Mutating a minibinder against an RbsD/FucU family protein

The target was an RbsD/FucU family protein from Actinomycetes.

Target sequence: MLKGIDPLLGPDLLRWLAEMGHGDVLCIADRNFPSYGRGQERVWQMNGVGAPQALAAVLTLFPVDTFVPEPLAHMLTDDGTDGPALADVRRVVDEAEGREVGARGVERVPHFYDEAARAYCTIRTSEVRPYSCYLLTKGTVA

Starting binder sequence: DDEFWDLLEEVVEEEGYDLSDEEMEELREIYDEYKDEIEEYEEGDRTFYLLGADDFSELLGAKNVIFIFVYEDGEWRAYQLASR

Co-folded model of the target and the binder:
């Protein structure tokens, strides 16, 4: 067991997070998020937790970017409104960063899926609330 | 082991911390203090070596600093994880 590391963060996930550079994107997906093609090879299954809990674990070792105004993207409902888990996710992200982190809504089809296809890696959660998919842009600590 | 120090020094430079000579000497002292606590973890065919201490985080000005060392494709690679 890794001392001081959240047990949700397995070795492959730790390595992928470390490989991500400034500006690379992490996708956090709910249980229904479809895979598109074979380009998404770095997928970590984080069973038993929803999106807020997964984000809380990741953010212990992941700086959110400060060079763009909206480093958090969230999937909009098909009616163009916020998904039901967004408030919980924003609270977790703001608490971890110690600041109000800017967020933008992204239409599910095609834009969110297009952006998600370019993410470095994806964490699939067990989140049952719909439209609970997010993109985080990695920042720097130096 | 000097090999992990060389890797740690390289990743700190690549991350852009811009340490003075004195700060680099302090980094080496922290490494020497904690190098016997490097944790070995295996995943499939790969072995990961992880090193973290509060003293690294304090010197570098980041939270939860962890260095990861891994041997891949015939060479050692090092990575750093942290949060702000």

All structures and outcomes here are computed predictions, and none was measured in an experiment.

Trial 1, I66L in the binder's third strand, left predicted binding essentially unchanged. Isoleucine rested against target I5 and L61, and so did leucine, suggesting that this hydrophobic patch accepted either shape. The starting design remained the template, meaning the best design so far, on which each trial was built and against which it was judged.

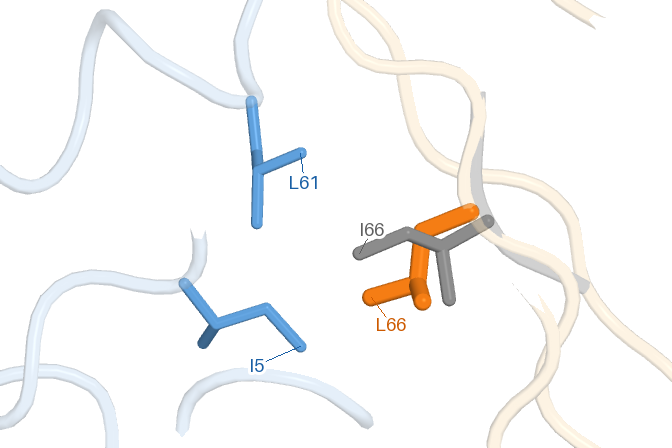
I66L beside target I5 and L61, with the old side chain in gray, the new one in orange and target residues in blue. Dashes in these pictures mark polar contacts in a single prediction; some don't hold up in repeat predictions, and the text doesn't count them.

Trial 2 combined Y79K and S83Q in the fourth strand, and predicted affinity decreased sharply. Binder Y79 had covered target A18 and E19, while binder S83 had touched target L61 and hydrogen bonded to the T60 backbone. The variant could not be placed reliably. Losing an aromatic face or crowding a small polar site could each be responsible.

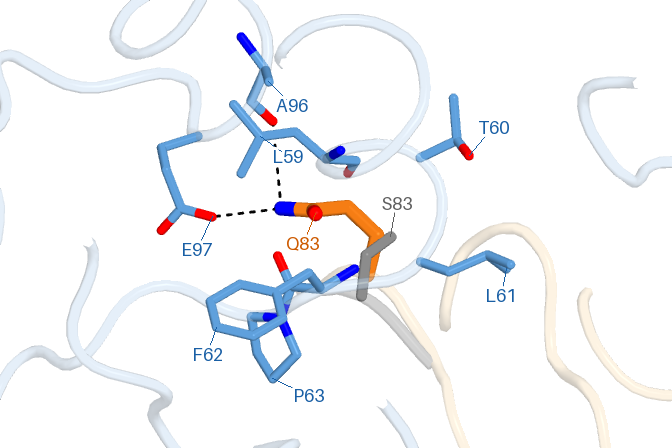
S83Q near target T60, L61, F62 and their neighbors.

Trial 3, Q80V in the same strand, gave a predicted loss. Glutamine only grazed target A18 and V141, and valine grazed A18 alone. Elsewhere, binder Y17 lost contact with target V141, and binder Y41 with target L2, so the cost may have been indirect.

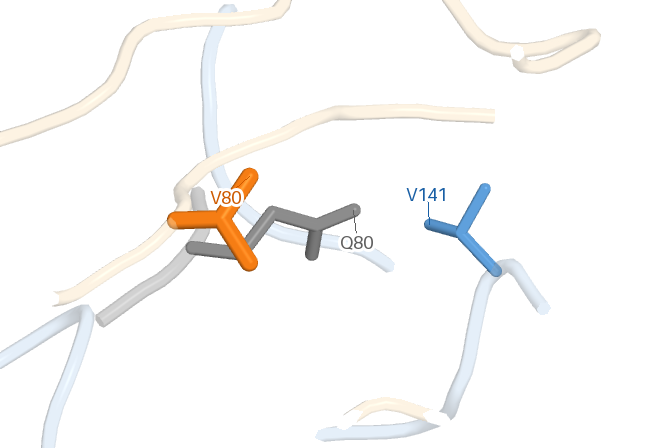
Q80V with target V141.

In trial 4, A82E, the modelled interface deteriorated badly. This fourth-strand alanine had nestled against target V141 and shared a backbone hydrogen bond with target F62. With glutamate, no dependable binding arrangement emerged. A longer, charged side chain probably fit poorly where the chains came so close.

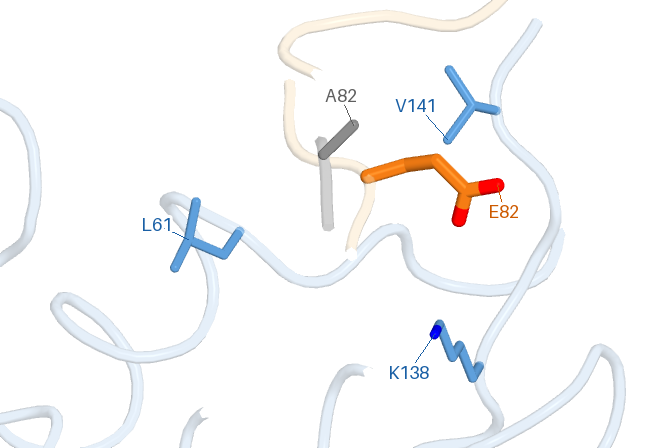
A82E with target L61, K138 and V141.

Trial 5 paired E39P in the first strand with A62G in a loop, for a large predicted loss. Binder E39 had hydrogen bonded to the backbone of target K3, and binder A62 had touched target V141. The variant's placement was uncertain. Proline can disrupt a strand, and glycine removes a methyl group while loosening the backbone, so either could have contributed.

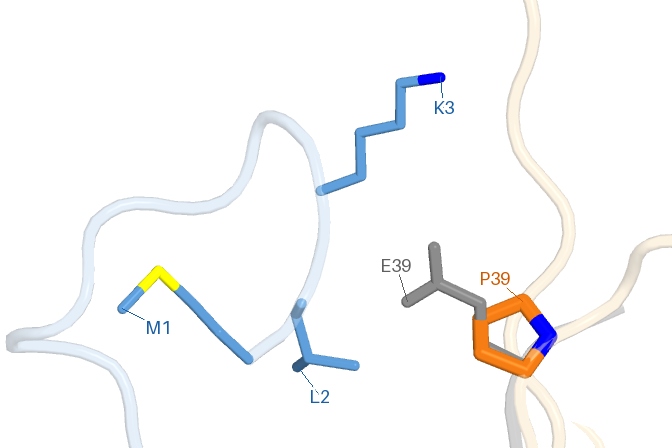
E39P laid onto the template's pose, near target M1, L2 and K3.

Trial 6, Y41V in the first strand, made no real difference to predicted affinity. Tyrosine had leaned on target L2, whereas valine met target P11. Binder E39 gained contact with target M1 and moved its hydrogen bond from the K3 backbone to that of L2, while binder Y17 let go of target V141 and A142. These shifts may have offset one another, and the template was retained.

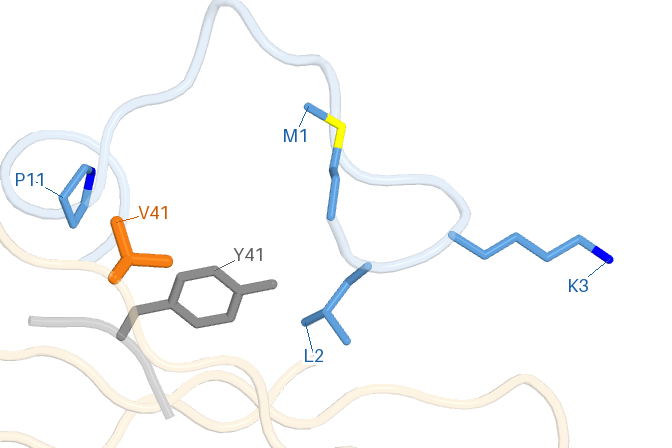
Y41V with target M1, L2, K3 and P11.

Trial 7 tried Y41F, and predicted binding was reduced. Phenylalanine also traded target L2 for P11, and binder E39 lost its bond to the target K3 backbone, this time without a replacement. Valine lacked a hydroxyl too, so that alone could not explain the loss. The unreplaced bond is one possible reason.

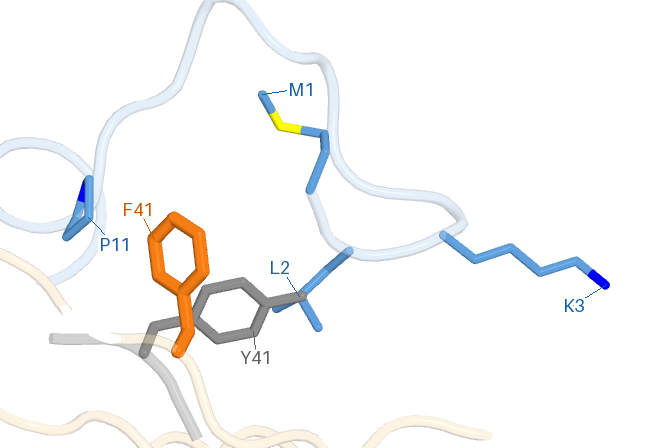
Y41F with target M1, L2, K3 and P11.

With L81F and R84Y in trial 8, predicted affinity fell steeply. Binder L81, on the fourth strand, had sat among target L14, L17, A18 and L61. The binder's terminal R84 had formed a salt bridge with target E97 and hydrogen bonds to the V64 and T140 backbones. The variant had no trustworthy pose. Crowding the hydrophobic pocket and removing the polar contacts were both plausible causes.

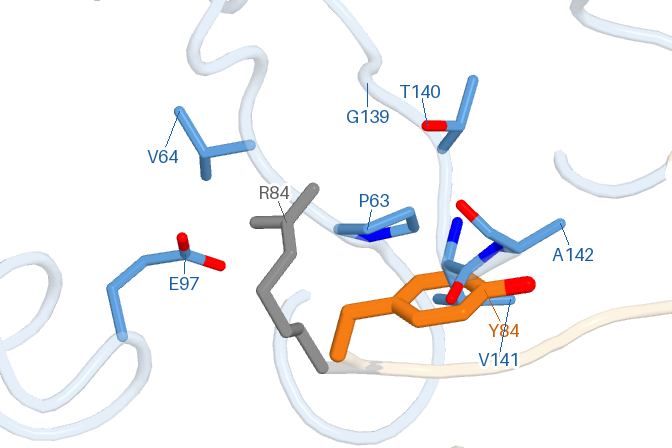
R84Y laid onto the template's pose, near target V64, E97, T140 and their neighbors.

Trial 9, L81I alone, produced a large predicted loss. Leucine's contacts with target L14, L17, A18 and L61 gave way to an unreliable model of the complex. Isoleucine is just as large and similarly hydrophobic but branches closer to the backbone, which suggests that this pocket was selective for shape.

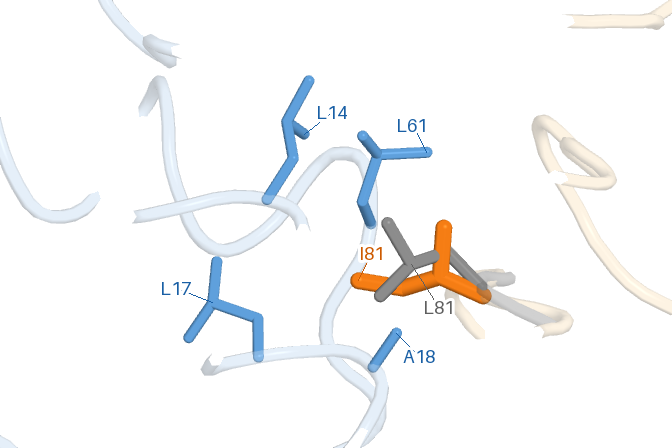
L81I among target L14, L17, A18 and L61.

Trial 10 introduced F48Y in the second strand, and predicted binding improved. The ring stayed against target P11 and R15 and added a hydrogen bond to target D12. Binder E43 also gained a bond to that aspartate's backbone, although binder E39 lost its bond to target K3. The hydroxyl seems to have supplied a polar partner without sacrificing packing. This variant became the template.

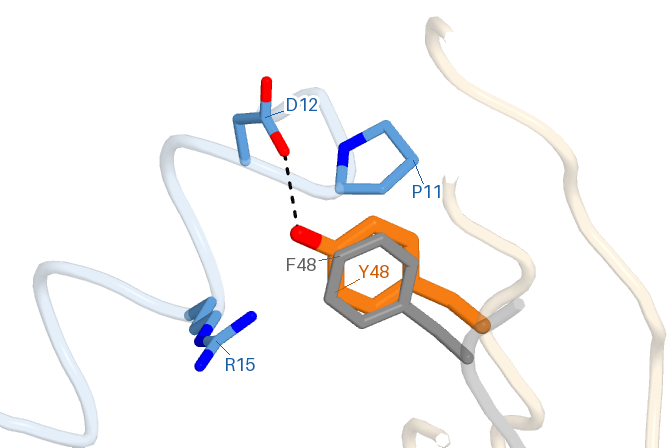
F48Y with target P11, D12 and R15.

Trial 11, R77I with R84M, was expected to reduce affinity greatly. In the template, binder R77 on the fourth strand lay near the similarly charged target R15, and binder R84 hydrogen bonded to the target T140 backbone. Removing a repulsion might seem helpful, but the variant found no convincing position on the target. Neither mutation was tried alone, so the cause remained open.

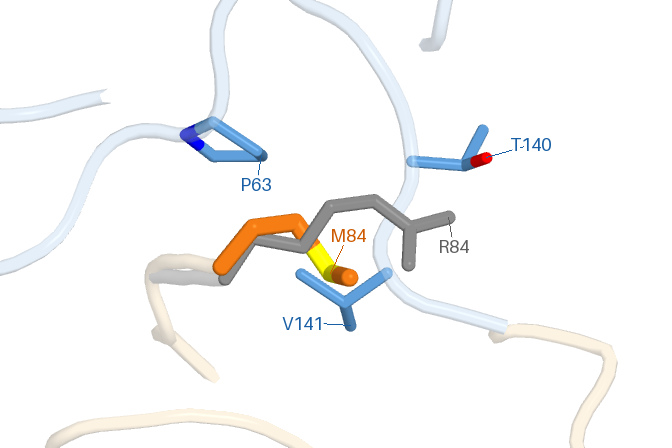
R84M with target P63, T140 and V141.

Trial 12 made two loop mutations, Y17F and G52T, for a predicted gain. Phenylalanine kept tyrosine's contacts with target V141 and A142, and threonine reached target I5, where glycine had made no consistent contact. Binder Y41 gained target P11 but lost a bond to the M1 backbone. Binder A62 eased away from target V141, and binder A82 lost its backbone bond to target F62. Added packing against target I5 and a less polar ring might each have helped. Both mutations joined F48Y in the template.

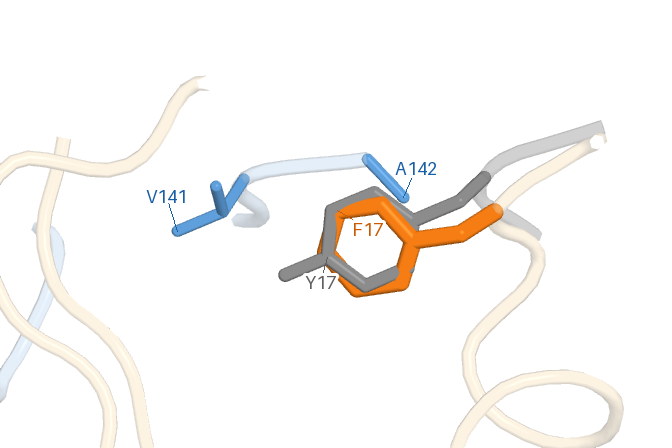
Y17F with target V141 and A142.

After E13K in trial 13, predicted affinity decreased. Neither residue at this site in the binder's first helix made lasting contact with the target. Binder I66 picked up target L14 and binder Y41 lost target P11, but these shifts did not clearly explain the cost of reversing the charge.

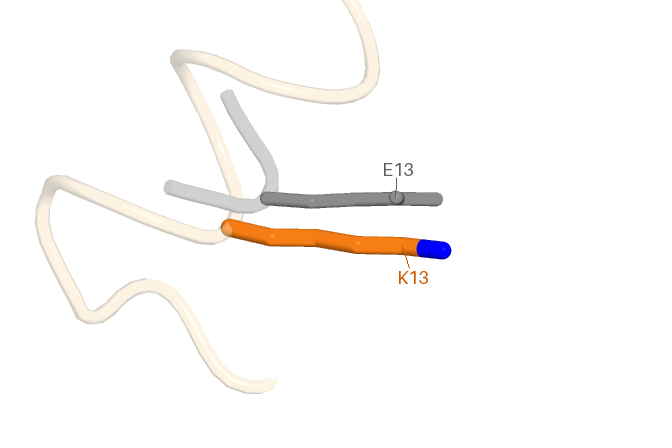
E13K, with no target residue near enough to draw.

Trial 14 tested L81W, and the modelled interface deteriorated severely. Leucine had fitted among target L14, L17, A18 and L61, whereas the tryptophan variant could not be positioned with confidence. Its double ring was probably too bulky. Together with the isoleucine and phenylalanine variants, this pointed to a pocket demanding in both size and shape.

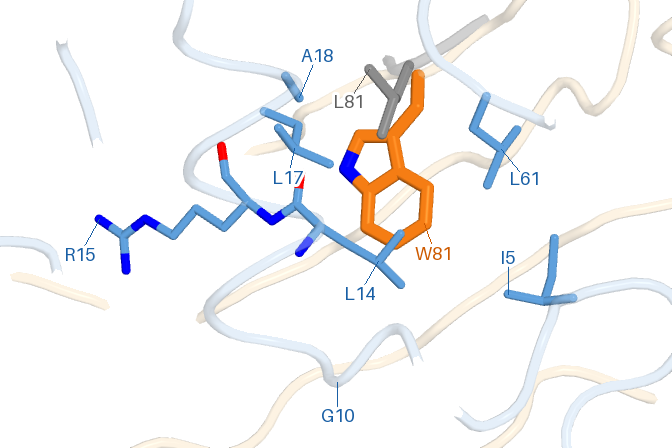
L81W laid onto the template's pose, among target L14, L17, A18, L61 and their neighbors.

In trial 15, the loop mutation A62V increased predicted affinity. Alanine by now only brushed target V141, and valine's extra methyl groups restored packing there, a likely source of the gain. Neighboring binder K63 gained a hydrogen bond to the target A96 backbone. Meanwhile, binder R84 lost its salt bridge to target E97 and its bonds to the V64 and T140 backbones, suggesting that those were dispensable here. A62V was carried into the template.

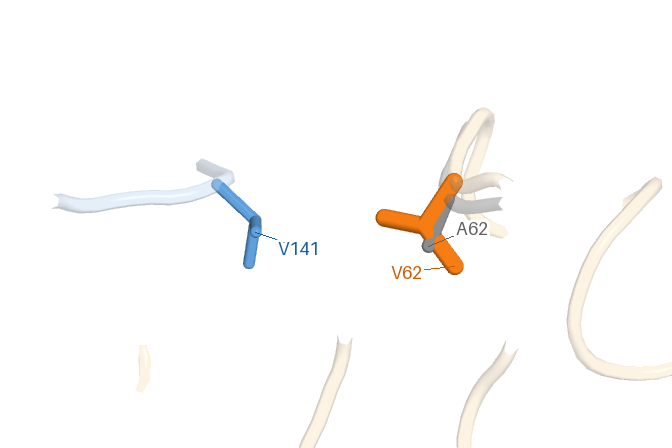
A62V with target V141.

Trial 16 combined E39A and I66L, with predicted binding about the same. Binder E39 had only skimmed target M1 and L2, and alanine skimmed L2 alone. Leucine kept target I5 and L61 and added L14. Binder R84 regained its bond to target T140, while binder E43 lost its bond to target D12. Leucine again appeared tolerated at position 66, but neither mutation was kept.

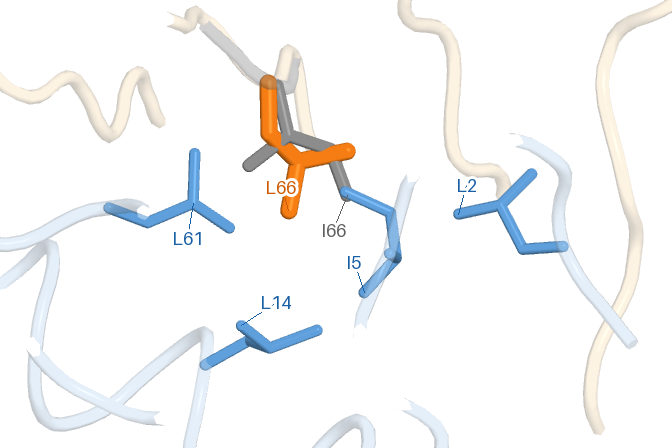
I66L with target L2, I5, L14 and L61.

Trial 17, F17W, brought no clear predicted gain or loss. Tryptophan held on to target V141 but not A142. Binder V70 met target R15, and the hydrogen bonds of binder R84 and E43 changed as in the previous trial. A larger ring apparently offered no net benefit at the target's tail, and the template kept phenylalanine.

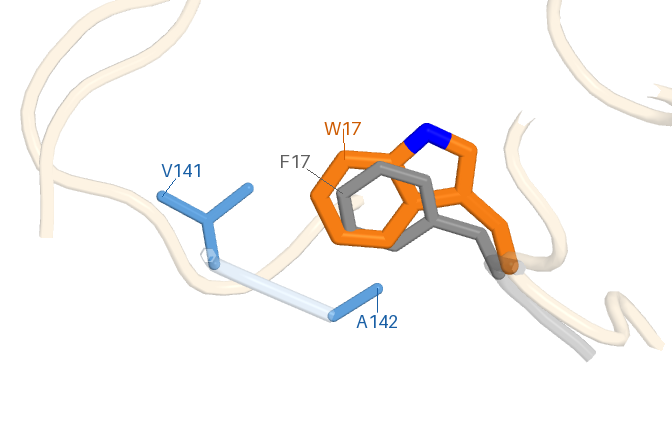
F17W with target V141 and A142.

With E15N in trial 18, predicted affinity held steady. Both side chains on the binder's first helix made only glancing contact with target A142, so the charge probably mattered little there. The mutation was not adopted.

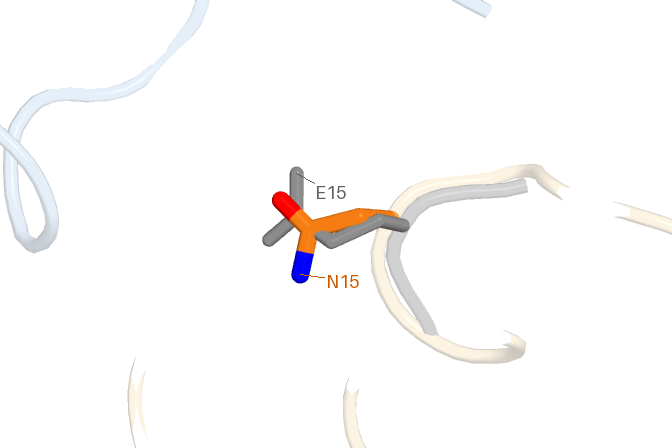
E15N, with no target residue near enough to draw.

Trial 19, Y41E, left predicted binding effectively unchanged, and the template stood. Tyrosine had touched target L2 and P11, and glutamate kept only P11. Binder E39 gained a hydrogen bond to the target L2 backbone. That bond had also appeared with valine but not with phenylalanine, so it may have compensated for the lost packing.

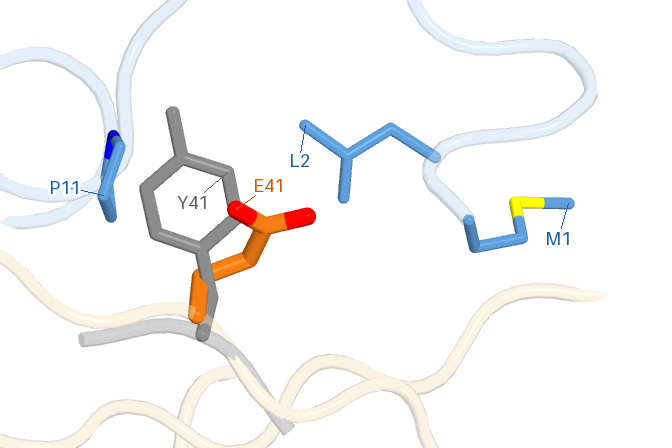
Y41E with target M1, L2 and P11.

The best design overall was the template from trial 15, carrying Y17F, F48Y, G52T and A62V. Its predicted binding was greatly improved over the start, and its interface was modelled with confidence.

Final binder sequence: DDEFWDLLEEVVEEEGFDLSDEEMEELREIYDEYKDEIEEYEEGDRTYYLLTADDFSELLGVKNVIFIFVYEDGEWRAYQLASR

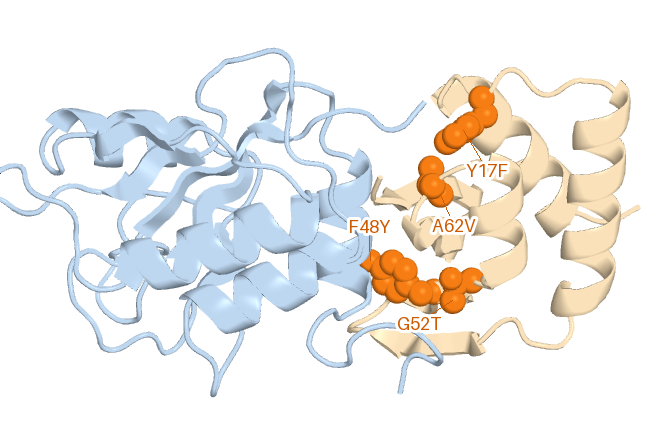
The whole final complex, with the target in pale blue, the binder in pale orange and side chains that differ from the start as orange spheres.

Against this target, the predictions favored a binder sheet with a closely fitted hydrophobic center. That meant leucine at binder position 81 for the pocket formed by target L14, L17, A18 and L61, with isoleucine or leucine at binder 66 over target I5 and L61. Binder L50 and I68, never varied, extended this surface to target L2 and L14.

Around that center, they favored modest additions: tyrosine at binder 48 to pack and hydrogen bond at target D12, valine at binder 62 against target V141, and binder F17 and T52, tested only as a pair, against the target's tail and I5. Binder R46 and E72 supplied opposite charges for target D12 and R15, though their importance went untested.

The predictions argued against changing the size or branching of binder L81, putting a long charged residue at A82, or making Q80V, Y41F or E13K. Binder Y79, S83, R77 and R84 also looked safest left alone, as did avoiding proline at 39 and glycine at 62, although those large predicted losses came only from paired mutations.